The target is an HPt domain-containing protein from Bordetella, possibly just one domain of it.

Target sequence: MLLDLQTLAELYPDRAGRCQFLRRAVEILRDDRRDLRRALAGRACARAGDLAHRIQGSVAFLTGQPEQAASLLQPLARAIKQGLPPGSQQVQDIAQAHLLALESTIEKTIGELEP

Starting minibinder sequence: MRERRRRGRGDGEVGEEEEYLERRRRKLRRLIDYLYDFLEDFLKNNSSGDSKEWLEFLIEILIELLEQFRKTSRELREVRREKRRR

Predicted structure:
Amino acid sequence: MLLDLQTLAELYPDRAGRCQFLRRAVEILRDDRRDLRRALAGRACARAGDLAHRIQGSVAFLTGQPEQAASLLQPLARAIKQGLPPGSQQVQDIAQAHLLALESTIEKTIGELEP
Amino acid sequence: MRERRRRGRGDGEVGEEEEYLERRRRKLRRLIDYLYDFLEDFLKNNSSGDSKEWLEFLIEILIELLEQFRKTSRELREVRREKRRR
Repeated sequence: MLLDLQTLAELYPDRAGRCQFLRRAVEILRDDRRDLRRALAGRACARAGDLAHRIQGSVAFLTGQPEQAASLLQPLARAIKQGLPPGSQQVQDIAQAHLLALESTIEKTIGELEP
Repeated sequence: MRERRRRGRGDGEVGEEEEYLERRRRKLRRLIDYLYDFLEDFLKNNSSGDSKEWLEFLIEILIELLEQFRKTSRELREVRREKRRR
């Protein structure tokens, strides 16, 4: 997944402000991803559903691609509604891997913006 | 006092700027509509007490998008007005 760098530069034309925004974004995303993993491990499905929904919104804005965010998170949301049936671990792992990759992309972009 | 250049832009430059501003305005509108609908749905369904930071973050983004949409709309009106002159 790629950041919507054009929109970010338009919203935050100052490089320091854009960097500060991305730091907030990666902290929020990382915390929510970790909380989601814990909720899934504990089978706290109501909590996991709320976190997956929040993450979908964050991903949609950061990438500028709501359809791709839905494609990533909606299979997980469906598995959560079904009570995490056998075989749902693959859907969980796919979501975690893509979110980790997005976090890494944000961190790389922060590093390119800092003096 | 700040001096502004007053010589007119060529027709091709005005047309290119108009197309750029139209694309930007459409993208901003699309993102605003998405975030507004998303936030409305989130607030209607009640969030947990630990969503405050996330909600504040998205609301701040929406405010920035609205500001940029207003600025882009003003710029587009100005370019269209310039295009109508001889």

All structures and effects on binding here are computed from a model of the interface, not measured.

## Trial 1: Positions 42 and 54

The binder's F42 and W54 both lie against target R54, and W54 also hydrogen-bonds to that arginine's backbone and to target S58. What happens with F42->Y and W54->Y together?

Prediction: Computed binding goes up, and both mutations enter the baseline. Y42 adds a hydrogen bond to target R54 and contact with H53, while Y54 keeps the backbone bond but loses S58. Tyrosine may suit this polar patch by offering both a ring and a hydroxyl, though neither mutation can be credited alone.

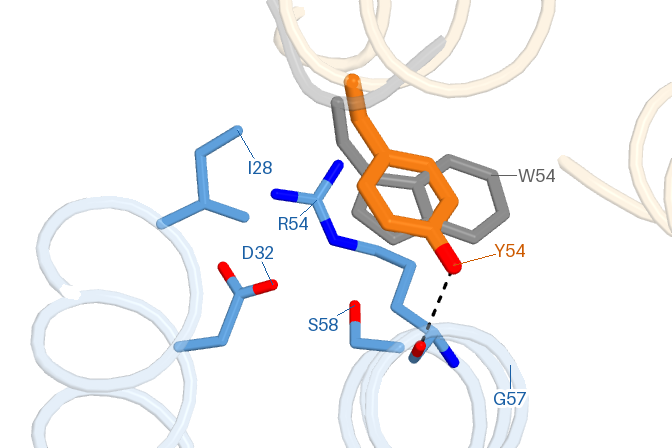
W54->Y near target R54 and S58, with the old side chain gray, the new one orange and target residues blue. Here and below, any dashes link polar atoms that lie close in one sampled model; the discussion ignores those that don't recur across predictions.

## Trial 2: Positions 31 and 50

Binder L31, in the first helix, grazes target T7, F61 and G64, and the binder's loop residue D50 forms a salt bridge with target R47. How does L31->P with D50->S fare?

Prediction: The pair underperforms in silico and is dropped. P31 rests on target T7, while S50 only brushes target R54. Proline's tendency to disrupt helices, the lost salt bridge, or both could be responsible.

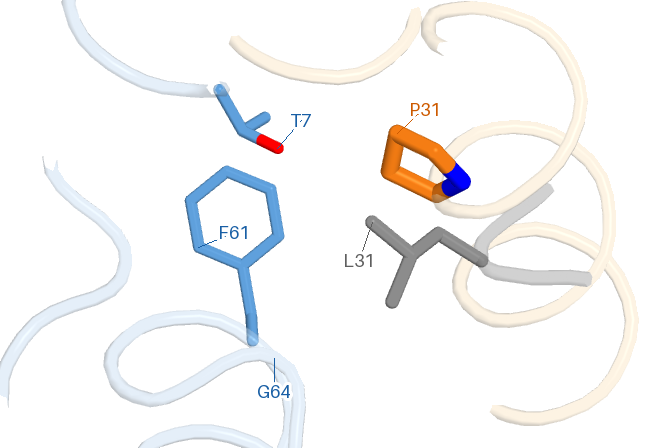
L31->P beside target T7, F61 and G64.

## Trial 3: Position 38

In the binder's first helix, F38 covers target H53 and G57. What does F38->R do?

Prediction: Computed binding goes down, so F38 stays. Arginine keeps both contacts and hydrogen-bonds to H53, but binder Y42 loses its bond to target R54. A flat ring probably fits the surface over a glycine better than a flexible chain does.

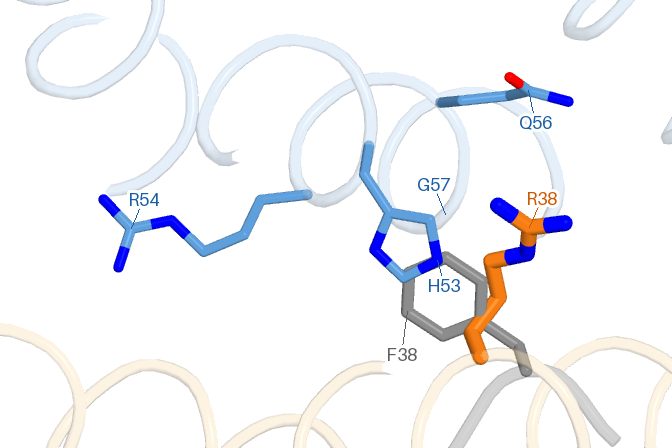
F38->R near target H53 and G57.

## Trial 4: Position 31

Binder L31 makes only light contact with target T7, F61 and G64. What comes of L31->F?

Prediction: Phenylalanine underperforms in silico, and leucine remains. The ring settles against T7 and G64 with no contacts lost elsewhere, so the contacts do not explain the decline.

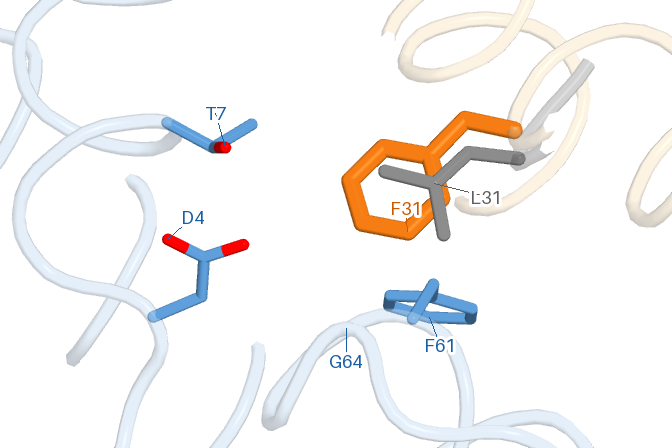
L31->F among target T7, F61 and G64.

## Trial 5: Position 28

L28, in the binder's first helix, has no consistent contact with the target. Does L28->Y change anything?

Prediction: This design outperforms the baseline in silico and replaces it. Y28 lies against target E10 and hydrogen-bonds to it, while binder K27 switches its salt bridge from target D4 to E10. The likely benefit is a polar group long enough to reach that carboxylate.

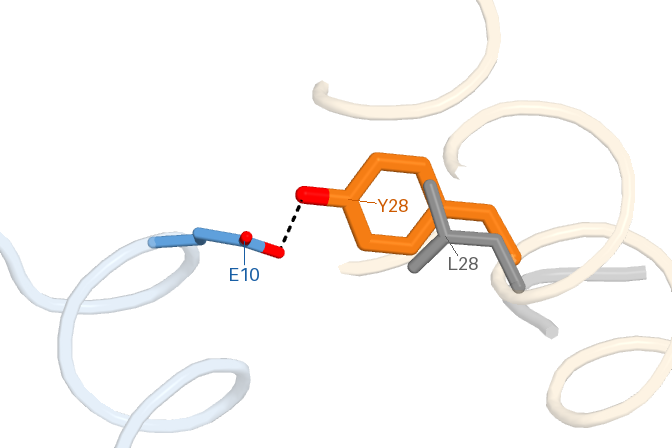
L28->Y next to target E10.

## Trial 6: Position 27

Binder K27 now hydrogen-bonds to target T7 and pairs with E10. Where does K27->Q lead?

Prediction: Computed binding is about the same, and K27 is retained. Q27 bonds to the backbone of target G64, while binder Y20 and R24 gain bonds to target Q6 and T7, respectively. These may offset the lost charge pair.

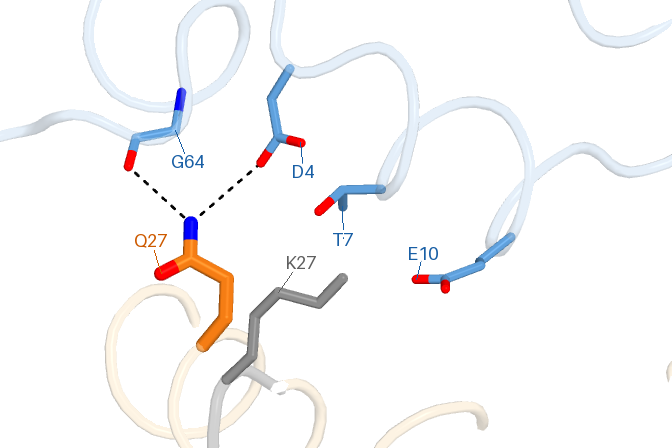
K27->Q near target T7, E10 and G64.

## Trial 7: Positions 30 and 34

Along the binder's first helix, R30 makes no lasting target contact, and Y34 sits against target A60 and P66. What is the effect of R30->M with Y34->T?

Prediction: Up goes computed binding, and both mutations are carried forward. M30 and T34 each touch P66, and binder Y20 and R24 engage target Q6 and T7. Methionine plausibly gives the proline ring a nonpolar partner, but the smaller threonine could matter too.

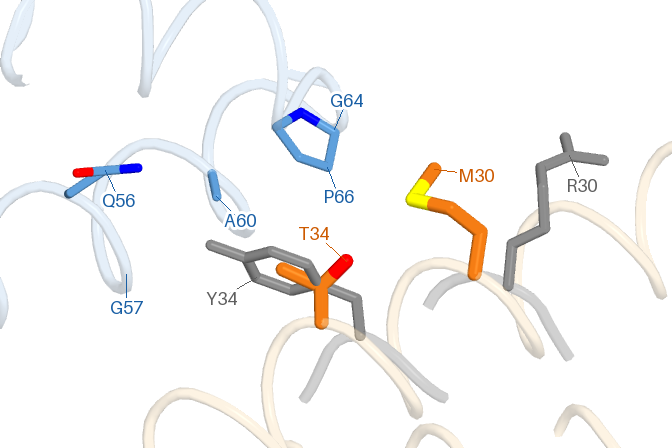
Y34->T and R30->M around target A60 and P66.

## Trial 8: Positions 38 and 53

Binder F38 spans target H53, Q56 and G57. In the second helix, binder E53 touches target I28 but sits near the like charges of E27 and D31. How do F38->M and E53->Q compare with the baseline?

Prediction: They underperform by a wide margin in silico and are discarded. M38 shifts to target G57 and S58, Q53 loses steady contact, and the first helix loses contacts at target G64 and P66. Any relief from repulsion seems outweighed, perhaps by losing the ring at 38, as in trial 3.

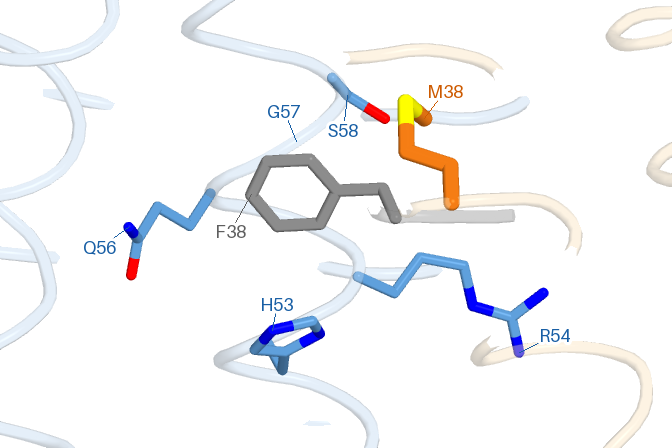
F38->M near target H53, G57 and S58.

## Trial 9: Position 56

E56, in the binder's second helix, only skims target R24. What follows from shortening it with E56->D?

Prediction: Computed binding holds roughly level, leaving the baseline unchanged. Aspartate skims R24 too, suggesting that this position contributes little with either acid.

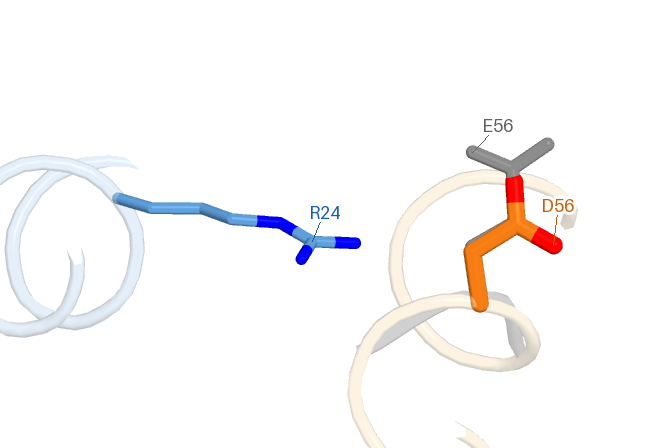
E56->D beside target R24.

## Trial 10: Positions 28 and 64

Binder Y28 hydrogen-bonds to target E10, and E64, in the binder's second helix, leans on target L11 and Y12. What about Y28->K with E64->L?

Prediction: The two designs perform about equally in silico, so the baseline stands. K28 forms a salt bridge with E10, and L64 touches the same residues as before. Each replacement appears to take over its predecessor's job, though opposing effects could cancel.

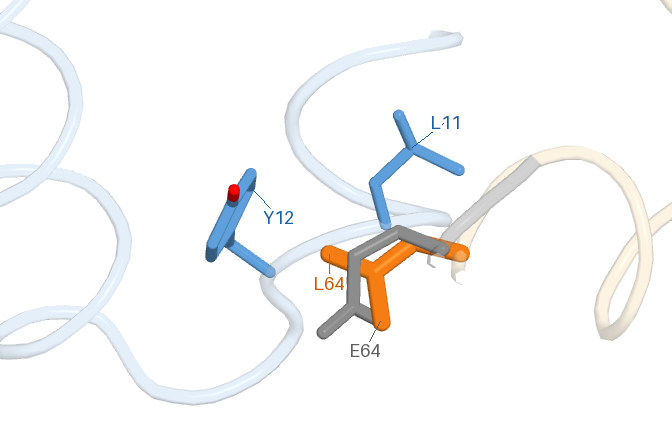
E64->L by target L11 and Y12.

## Trial 11: Positions 35 and 41

In the binder's first helix, L35 rests on target F61, while D41 touches and hydrogen-bonds to target H53. How does the interface respond to L35->K and D41->N?

Prediction: Computed binding goes down sharply, and neither mutation is kept. Both residues still touch their partners, but the bond to H53 disappears. That loss may contribute, as may placing a charged lysine against nonpolar F61.

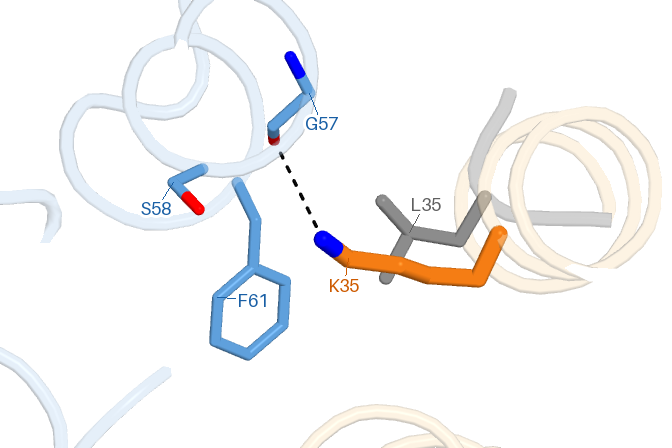
L35->K near target F61.

## Trial 12: Positions 30 and 54

Binder M30 contacts target P66, and binder Y54 lies along target R54, bonding to its backbone. What results from M30->L with Y54->F?

Prediction: The design heavily underperforms in silico and is set aside. L30 loses its hold on P66. F54 still touches the arginine but has no hydroxyl for the backbone bond. Either loss could account for the drop.

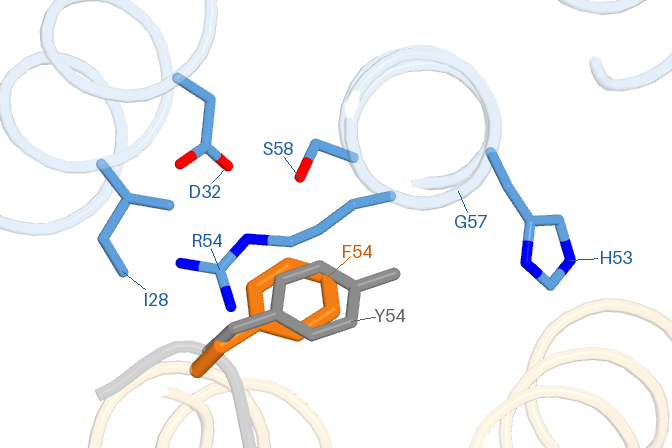
Y54->F near target R54, G57 and S58.

## Trial 13: Position 57

F57, in the binder's second helix, nestles against target F21, A25 and I28. What does F57->N bring?

Prediction: Computed binding goes far down, so F57 stays. The model no longer places the binder with confidence. A small polar amide probably cannot replace a large ring on this hydrophobic patch.

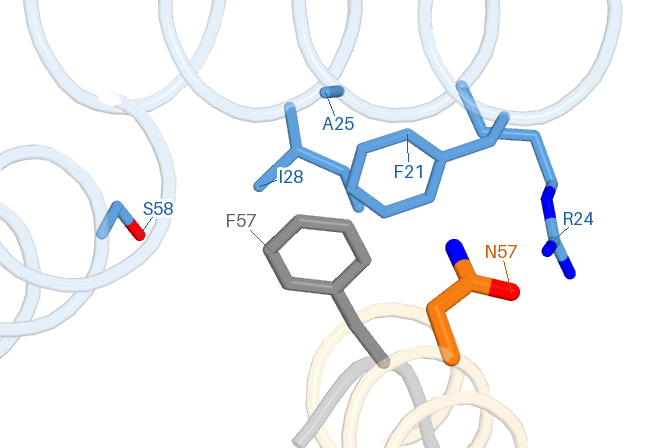
F57->N near target F21, A25 and I28.

## Trial 14: Position 64

Binder E64 lies against target L11 and Y12. What difference does E64->D make?

Prediction: There is little change in silico, and E64 is kept. The shorter acid gives up L11 but touches and hydrogen-bonds to Y12. Together with trial 10, this suggests a tolerant position.

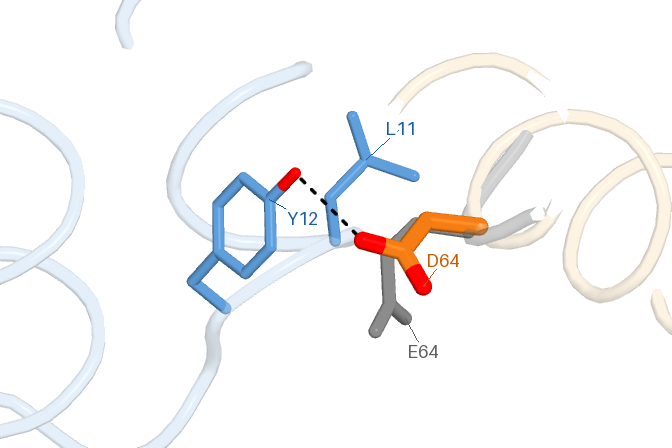
E64->D beside target L11 and Y12.

## Trial 15: Positions 22 and 30

Binder E22, in the first helix, has no regular target partner, whereas M30 touches target P66. How do E22->I and M30->A perform?

Prediction: The combination underperforms in silico and is not adopted. Neither new residue holds a target contact. Losing P66 is the likelier cause, echoing trial 12, although position 30 never changes alone.

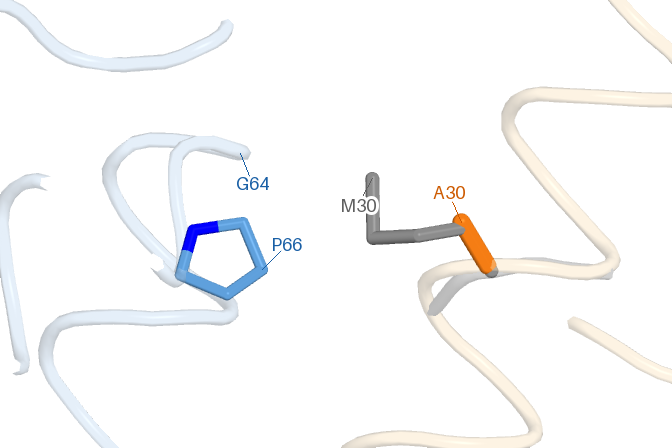
M30->A near target G64 and P66.

## Trial 16: Positions 27 and 54

Binder K27 now pairs with target D4 and touches G64, while binder Y54 holds target R54 through side-chain contact and a backbone bond. What happens with K27->Q and Y54->N?

Prediction: Computed binding goes down, and the baseline is retained. The binder shifts, with Q27 bonding to D4 and N54 leaving R54 for target R24 and I28. Because K27->Q alone changed little on an earlier baseline, suspicion falls on losing the tyrosine.

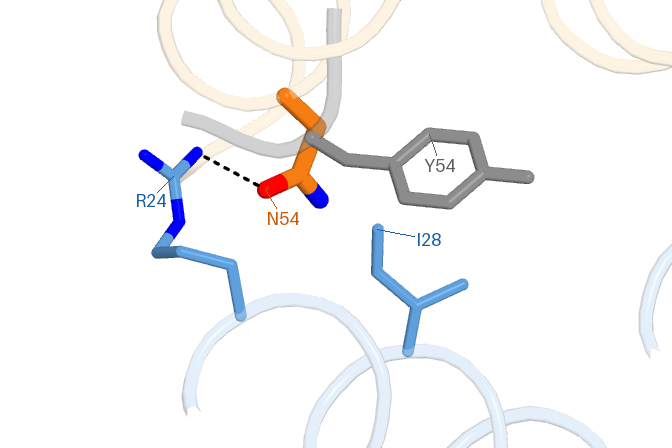
Y54->N near target R24 and I28, with the old binder laid onto the new pose.

## What the predictions favor

The best design comes from trial 7 and carries L28->Y, R30->M, Y34->T, F42->Y and W54->Y. It far outperforms the starting design in silico, and its interface is modelled with confidence.

Final sequence: MRERRRRGRGDGEVGEEEEYLERRRRKYRMLIDTLYDFLEDYLKNNSSGDSKEYLEFLIEILIELLEQFRKTSRELREVRREKRRR

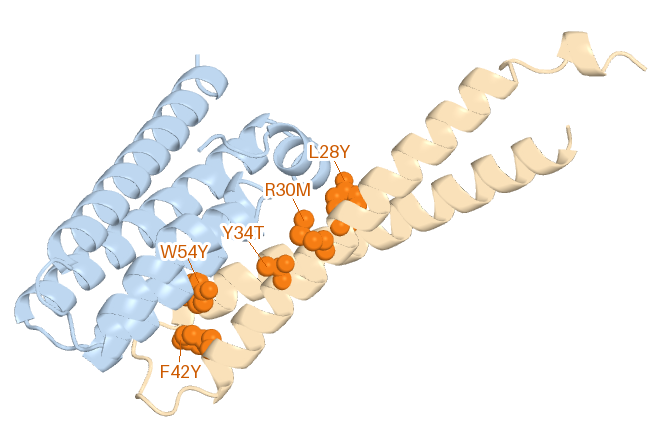
The final complex, with the target pale blue, the binder pale orange and side chains that differ from the start as orange spheres.

The predictions favor nonpolar side chains over the target's hydrophobic surface. The clearest case is binder F57 on target F21, A25 and I28. Binder L35, I61 and L65 extend that cover across target F61 and L11, though I61 and L65 are untested. Binder 38 prefers an aromatic ring over target H53 and G57, and binder 31 does best as leucine beside target G64.

Around this core, the favored design places tyrosines at binder 42 and 54 against target R54, with 54 donating a backbone hydrogen bond. It has D41 bonding to target H53, and M30 and T34 on target P66. Evidence for these comes from paired mutations, so individual contributions are uncertain. Binder 28 benefits from a long polar side chain that reaches target E10, with tyrosine the best supported. Positions 27, 56 and 64 tolerate the single mutations tried.

The predictions argue against removing the rings at binder 38 and 57 or putting phenylalanine at 31. More tentatively, they disfavor proline at 31, a charge at 35, and mutations that give up the target's R54 backbone bond or the contact between M30 and target P66.